Interviewer: How does a binder grip a site that mixes charged helices with loops bearing aromatic rings and exposed backbone? Our target is a bacterial RidA family protein, and our binder is a nanobody.

Target: MDAITRYEIHEGWAHAGMVAAGGLVFVSYCVGRTTGTTTEQVHGALDTLEARLATIGLSLTHVVQVDALFADIWEIPAMEAVFRERFTAGYPARKSIQTAFAHEGLRFQLDAVAHRGVAAP

Starting nanobody: QVQLVETGGGLVQPGGSLRLSCTASGFDLILYFMNWVRQAPGKGLEWLSLISGLRGTTSYADSVKGRFTISRDNAKNTLYLQMNSLQPDDTAVYFCARGNTFGFSDDIDFLEHWGQGTQVTVSS

Computed backbone of the complex, before any changes:
Amino acid sequence: MDAITRYEIHEGWAHAGMVAAGGLVFVSYCVGRTTGTTTEQVHGALDTLEARLATIGLSLTHVVQVDALFADIWEIPAMEAVFRERFTAGYPARKSIQTAFAHEGLRFQLDAVAHRGVAAP
Amino acid sequence: QVQLVETGGGLVQPGGSLRLSCTASGFDLILYFMNWVRQAPGKGLEWLSLISGLRGTTSYADSVKGRFTISRDNAKNTLYLQMNSLQPDDTAVYFCARGNTFGFSDDIDFLEHWGQGTQVTVSS
Repeated sequence: MDAITRYEIHEGWAHAGMVAAGGLVFVSYCVGRTTGTTTEQVHGALDTLEARLATIGLSLTHVVQVDALFADIWEIPAMEAVFRERFTAGYPARKSIQTAFAHEGLRFQLDAVAHRGVAAP
Repeated sequence: QVQLVETGGGLVQPGGSLRLSCTASGFDLILYFMNWVRQAPGKGLEWLSLISGLRGTTSYADSVKGRFTISRDNAKNTLYLQMNSLQPDDTAVYFCARGNTFGFSDDIDFLEHWGQGTQVTVSS
């Protein structure tokens, strides 16, 4: 049975920033900016994801799944334009949903799953 | 051990310029949203500017846009704030602060690891 490793533990919010198990890394919600357009907030969320993964030697190339959360689901095309720019080694599996956020001004949030393996050539 | 140290504050005449520095240790600042925040006498904290991690994208509060420029030198692990056209109401203690790795990088309530601050005084 593979060990479970927890990173970036925040006791006050009762969560870990990332949890590694079985070769997978589950990345908690990522938010960059709390202001600006959805396009700007998608870039910010990916910047947070990328920085968080970098602390354990991973990059966006290791991301295999993204749950994308929107204040306005009709802004999926704006997110897709950013994803085409940022995911240069292949796109993750994706679910996109509309939801309310616990922070005023937030238009976009994501969570992700990464795999520790090397990317296929 | 994460540490941020601001320098470059001082007394300057109205219309003048200063460049603040923030030297980071214990982490690579390119991996984080880095922020400048100030506190004027008797006032609350005011967020001024950020620079994003790997991409280096900048953003500014309306109160300083066009006058202040955030930048960094990644080789020196140092963040900068160039302040031009300074006015008396820019008088404050200026802090650099590291964004939370969980996000909310432009929200003061979520900034982690703050420097001790450097005083800027604008008076004739």

Designer: Every structure and outcome here is computed, not measured. Numbering is sequential along each chain, with no antibody scheme. Swapped residues are the binder's, and their contact partners are the target's. Each trial is compared with the parent, the best design so far.

Interviewer: In CDR1, Phe33 rests on Asp47; in CDR3, Gly103 grazes Val31, Thr48 and Arg52. Would you expect tyrosine in place of Phe33 and leucine in place of Gly103 to destabilise the complex?

Designer: Yes, it is likely destabilised, and no reliable pose emerges. Leucine may crowd the loop, but either swap could be responsible.

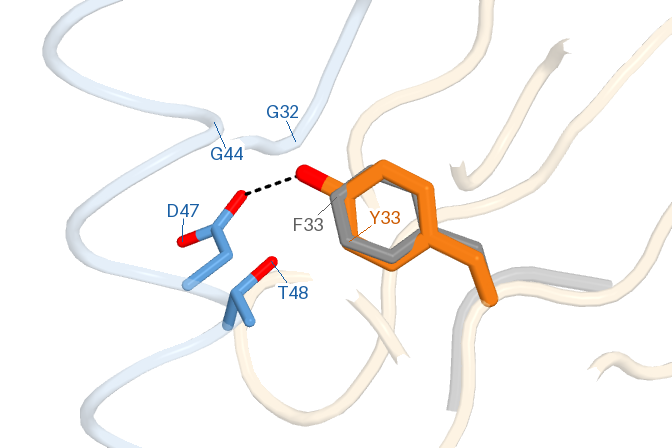
Tyrosine (orange) in place of Phe33 (gray), with target Asp47 and Thr48 (blue). Throughout, dashed lines are the polar contacts of just the one model drawn; some don't hold up in repeat predictions, and the text doesn't count them.

Interviewer: Leu31 brushes Ala51, Thr101 hydrogen-bonds to Glu8 and Arg52, and Asp106 to Thr34 and Thr35. How is recognition affected by phenylalanine in place of Leu31, histidine in place of Thr101 and glutamine in place of Asp106?

Designer: Predicted recognition suffers, leaving the pose uncertain. Glutamine may be too long to keep aspartate's bonds.

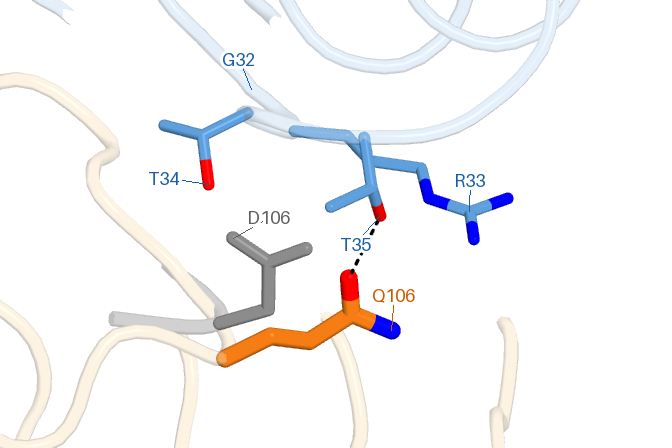
Glutamine in place of Asp106, with target Thr34 and Thr35.

Interviewer: At those same hydrogen-bonding positions, what is the impact of alanine in place of Thr101 and proline in place of Asp106?

Designer: Negative, most likely, with no dependable pose. Neither new side chain can hydrogen-bond, which may be the cost.

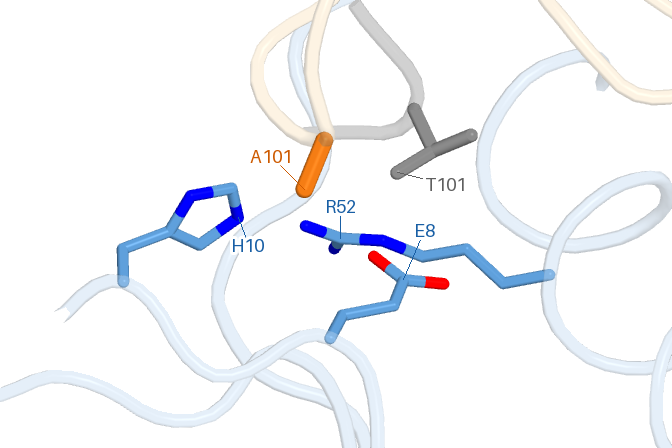
Alanine in place of Thr101, with target Glu8 and Arg52.

Interviewer: Is binding gained or reduced with phenylalanine in place of Leu31, histidine in place of Phe33 and isoleucine in place of Asp106, which meet Ala51, Asp47 and Thr34 respectively?

Designer: Reduced, the prediction says, and the pose is unresolved. Losing Asp106 is a recurring suspect, though not an isolated one.

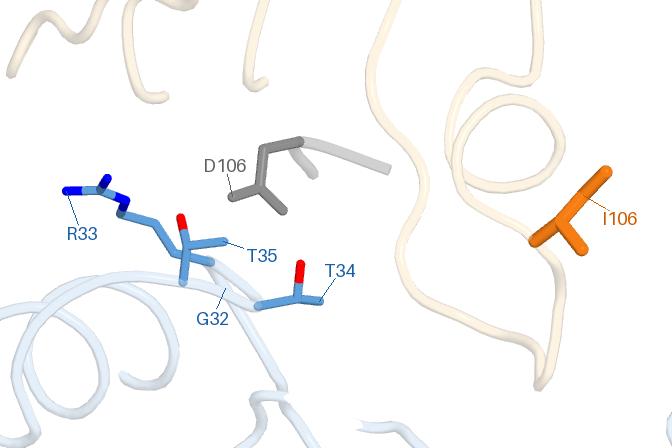
Isoleucine in place of Asp106, laid onto the parent's pose, with target Arg33 and Thr34.

Interviewer: Phe33 touches Asp47, Gly53 in CDR2 has no steady partner, and Phe102 sits among Glu8, His10, Trp13 and His15. Would tryptophan in place of Phe33, proline in place of Gly53 and histidine in place of Phe102 destabilise the complex?

Designer: No, it is likely stabilised greatly, and this becomes the parent. Trp33 lies against Gly32, Arg33 and Gly44 and hydrogen-bonds to Thr48. Pro53 meets helical Asp47 and Ala51. His102 keeps most of the old packing while hydrogen-bonding to His15 and the Glu8 backbone. Plausibly, the target's glycines leave room for a broad ring, ring nitrogens satisfy polar partners, and proline stiffens CDR2. The swaps share the credit.

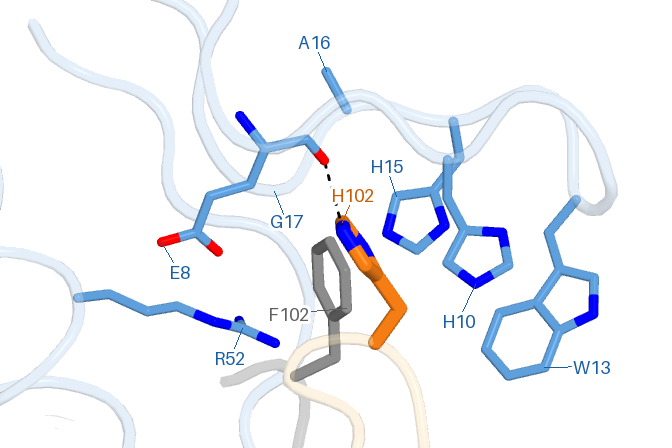
Histidine in place of Phe102, with target Glu8, His10, Trp13 and His15.

Interviewer: Gly103 now skims Trp13, Tyr29 and Val31, while Asp106 bonds to Thr34. What happens to recognition with phenylalanine in place of both?

Designer: It is predicted to suffer badly. Phe103 reaches Trp13, His15 and Tyr29, and Phe106 touches Arg33 and Thr35. But the Thr34 bonds vanish and binder His102 loses Trp13, so the new packing apparently cannot compensate.

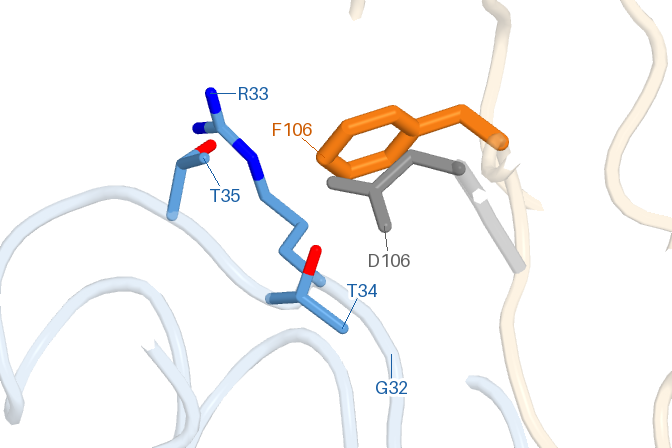
Phenylalanine in place of Asp106, with target Arg33, Thr34 and Thr35.

Interviewer: Trp33 bonds to Thr48, His102 bonds to His15 and Glu8, and Gly103 skims Trp13. How would you describe the impact of tyrosine in place of both Trp33 and His102, with leucine in place of Gly103?

Designer: Strongly negative, most likely. Tyr33 bonds to the Gly44 backbone instead, Tyr102 loses those two histidine bonds, and Leu103 leans on Trp13. Aromatic character alone seems insufficient.

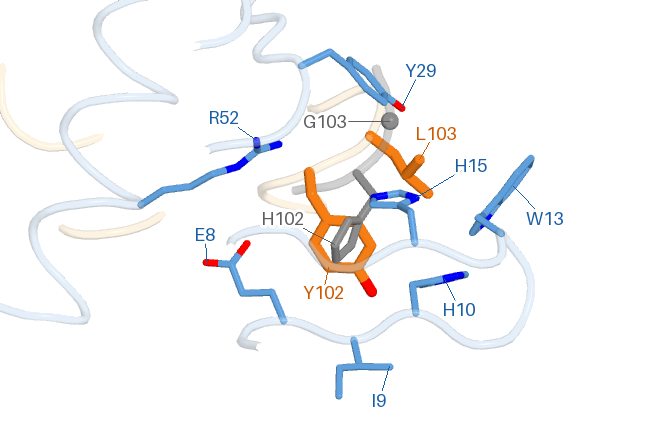
Tyrosine in place of His102 and leucine in place of Gly103, with target Trp13 and His15.

Interviewer: Pro53 rests on Asp47 and Ala51, His102 bonds to His15, and Ser105 to Gly32. Is binding gained or reduced with glycine in place of Pro53, phenylalanine in place of His102 and alanine in place of Ser105?

Designer: Predicted binding is reduced. Ala105 holds Gly32 through its backbone, but Gly53 loses the helix contacts and Phe102 lies against Trp13 and Tyr29 without the His15 bond. Either loss could matter.

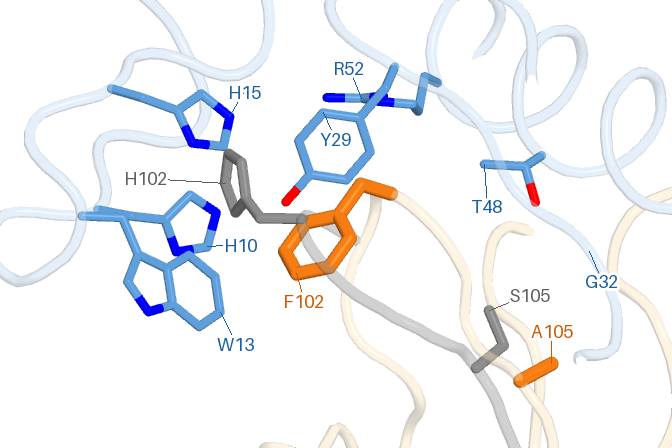
Phenylalanine in place of His102 and alanine in place of Ser105, with target Trp13, Tyr29 and Gly32.

Interviewer: Phe104 contacts Val31, Thr34 and His103. Would valine in place of Phe104, with those same swaps at 102 and 105, destabilise the complex?

Designer: No, stability likely stays about the same, so the parent stands. Val104 keeps those partners, and Phe102 sits among Glu8, His10, Trp13 and His15. This hints that losing Pro53 hurts in the previous trial.

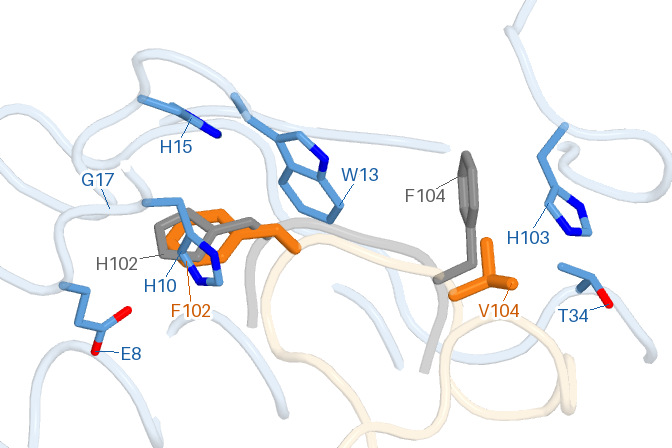
Phenylalanine in place of His102 and valine in place of Phe104, with target Trp13, Thr34 and His103.

Interviewer: Asn100 touches Trp13, Asp107 bonds to His103, and Glu112 grazes His10. Could you help me understand recognition with glutamine in place of Asn100, threonine in place of Asp107 and phenylalanine in place of Glu112?

Designer: Modelled recognition looks essentially the same, and the swaps are dropped. Gln100 eases off Trp13 as Phe112 meets it, and Thr107 bonds to Thr34 instead. These trades may cancel.

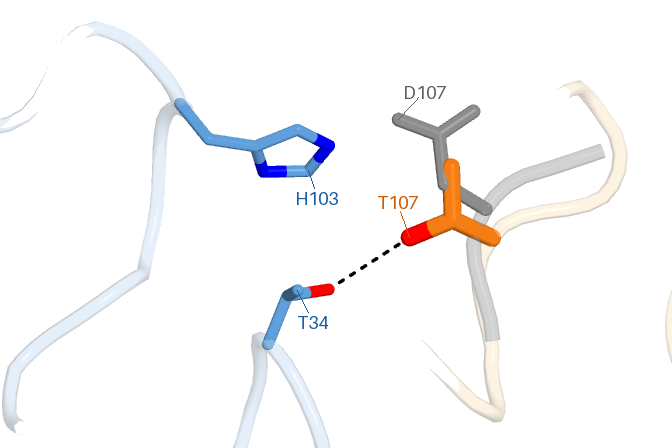
Threonine in place of Asp107, with target Thr34 and His103.

Interviewer: Thr101 now holds only Arg52, through its backbone, and Leu111 has no steady partner. What is the impact of proline in place of Thr101 and phenylalanine in place of Leu111?

Designer: Positive, most likely, and both join the parent. Pro101 keeps that bond, while Phe111 makes no lasting contact. Elsewhere, binder His102 reaches Ile9, Gly103 bonds to Tyr29, and Glu112 to His10. The benefit may therefore come indirectly, from reshaping CDR3.

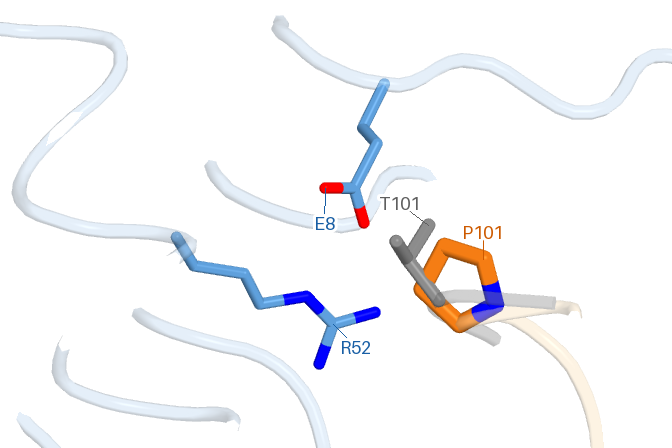
Proline in place of Thr101, with target Glu8 and Arg52.

Interviewer: In CDR2, Leu50 brushes Arg33, Ser52 hydrogen-bonds to Asp47, and Ser59 to Arg33. Is binding gained or reduced with phenylalanine in place of both Leu50 and Ser52, and tyrosine in place of Ser59?

Designer: Greatly reduced in the prediction, with no trustworthy pose. Bulky rings probably fit poorly where small hydroxyls meet charged partners.

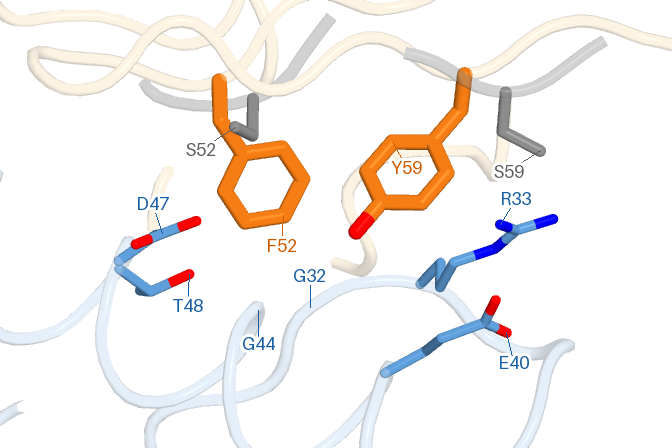
Phenylalanine in place of Ser52 and tyrosine in place of Ser59, with target Arg33 and Asp47.

Interviewer: Trp33 bonds to Thr48, Arg55 forms a salt bridge with Asp47 near the target's Arg86, and Gly103 bonds to Tyr29. Would histidine in place of Trp33, aspartate in place of Arg55 and valine in place of Gly103 destabilise the complex?

Designer: Yes, likely severely, and no clear pose remains. Aspartate could relieve repulsion from Arg86 yet repel Asp47, though the other swaps may also contribute.

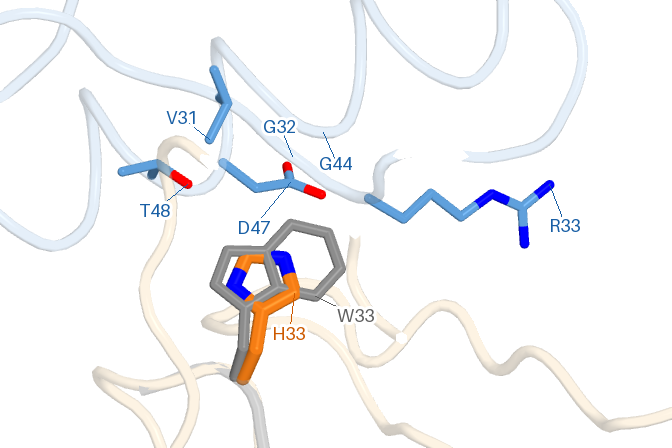
Histidine in place of Trp33, laid onto the parent's pose, with target Gly32, Gly44 and Thr48.

Interviewer: Trp33 covers Gly32 and Gly44, and Ser52 bonds to Asp47. How does recognition respond to glutamine in place of Trp33 and histidine in place of Ser52?

Designer: It is expected to suffer greatly. The pose is uncertain, but glutamine may cover too little surface, and histidine may crowd the helix.

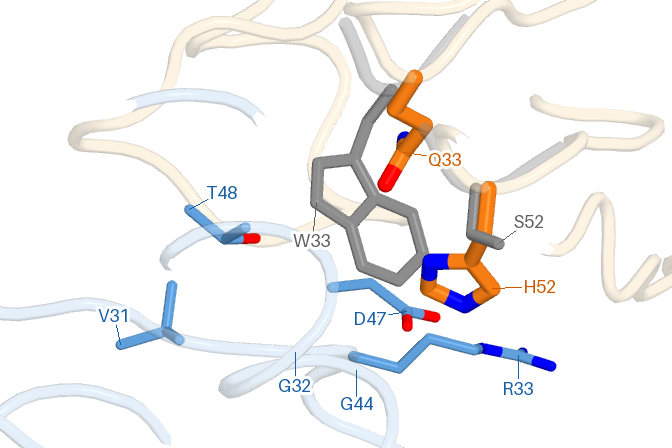
Glutamine in place of Trp33 and histidine in place of Ser52, with target Gly44, Asp47 and Thr48.

Interviewer: Pro53 meets Asp47 and Ala51, Pro101 holds Arg52, and Phe104 touches Thr34 and His103. What is the impact of arginine in place of Pro53, tyrosine in place of Pro101 and isoleucine in place of Phe104?

Designer: Very negative, most likely, without a credible pose. Removing both prolines may loosen the loops.

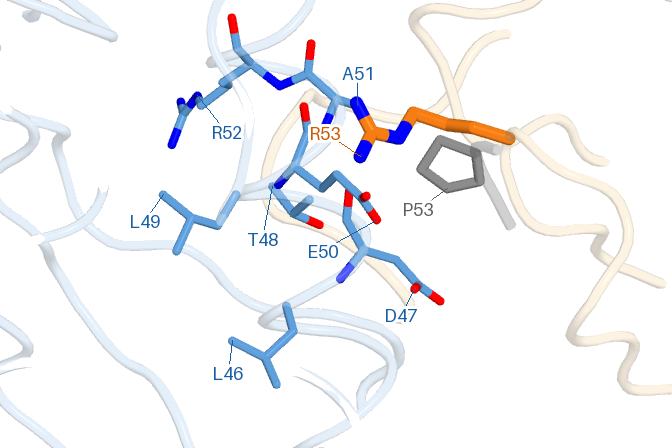
Arginine in place of Pro53, laid onto the parent's pose, with target Asp47 and Ala51.

Interviewer: With Pro53 and Phe104 placed as before, and His102 bonded to His15, is binding gained or reduced with glycine in place of Pro53, phenylalanine in place of His102 and valine in place of Phe104?

Designer: Predicted binding is sharply reduced, with no settled pose. The latter swaps are tolerated in an earlier background, so suspicion again falls on losing Pro53.

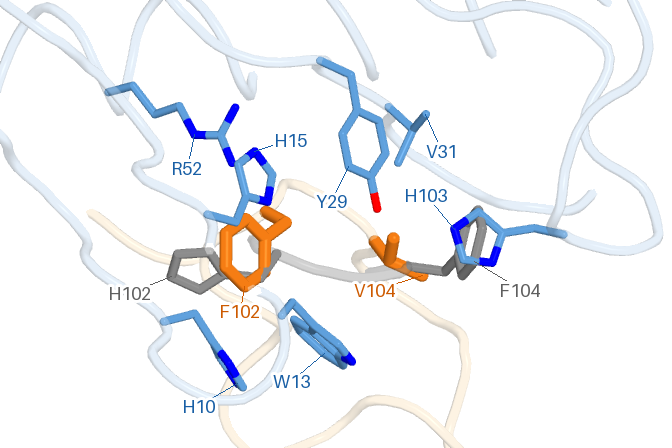
Phenylalanine in place of His102 and valine in place of Phe104, with target His15, Tyr29 and His103.

Interviewer: Trp33 bonds to Thr48, and His102 nestles against Glu8, Ile9, His10, Trp13 and His15. Would glutamate in place of Trp33 and asparagine in place of His102 destabilise the complex?

Designer: Yes, likely by a lot. Glu33 finds no steady partner, perhaps repelled by Asp47. Asn102 bonds to His15 and Arg52 but loses Glu8, Ile9 and His10. Polar groups seem unable to replace the rings' packing.

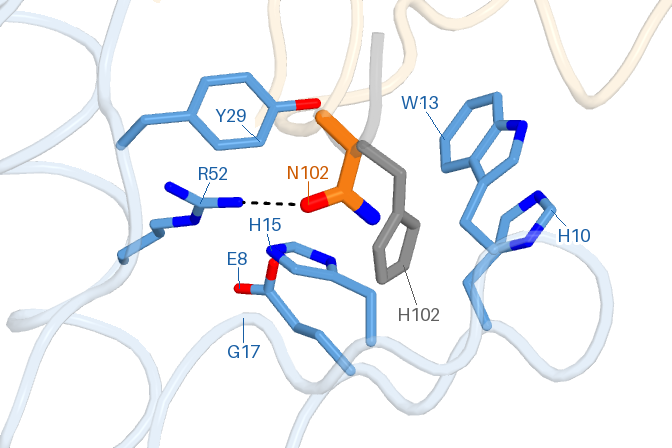
Asparagine in place of His102, with target Trp13, His15 and Arg52.

Interviewer: Which design comes out best?

Designer: The one carrying Trp33, Pro53, Pro101, His102 and Phe111. It is predicted to bind far better than the start, with a confidently modelled interface.

Its sequence: QVQLVETGGGLVQPGGSLRLSCTASGFDLILYWMNWVRQAPGKGLEWLSLISPLRGTTSYADSVKGRFTISRDNAKNTLYLQMNSLQPDDTAVYFCARGNPHGFSDDIDFFEHWGQGTQVTVSS

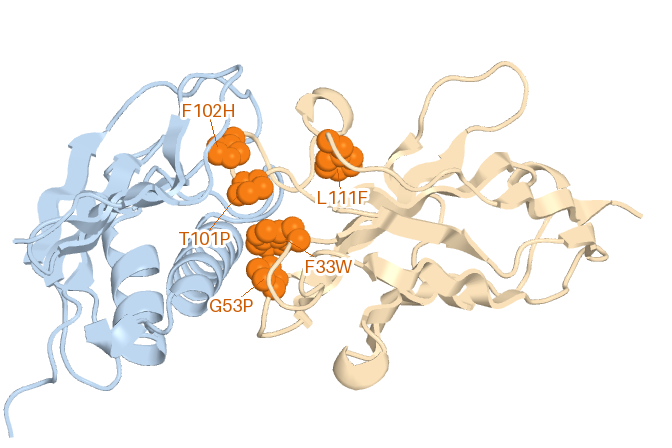
The final complex, target pale blue and binder pale orange, with side chains that differ from the start as orange spheres.

Interviewer: So what does this target want from a binder?

Designer: Against the target's Asp47 helix, the predictions favour a broad, hydrogen-bonding tryptophan at binder position 33, proline at 53, a small hydroxyl at 52 and a positive charge at 55. In CDR3 they favour Pro101 together with Phe111, a compact ring at 102, glycine at 103, and aspartate at 106 to engage the target's Thr34. Histidine at 102 adds hydrogen bonds, though phenylalanine there and valine at 104 can be tolerated.

They disfavour bulk at 52 or 103, a smaller side chain at 33, and giving up Pro53 or Asp106. Because the swaps come in groups, each of these preferences remains an inference.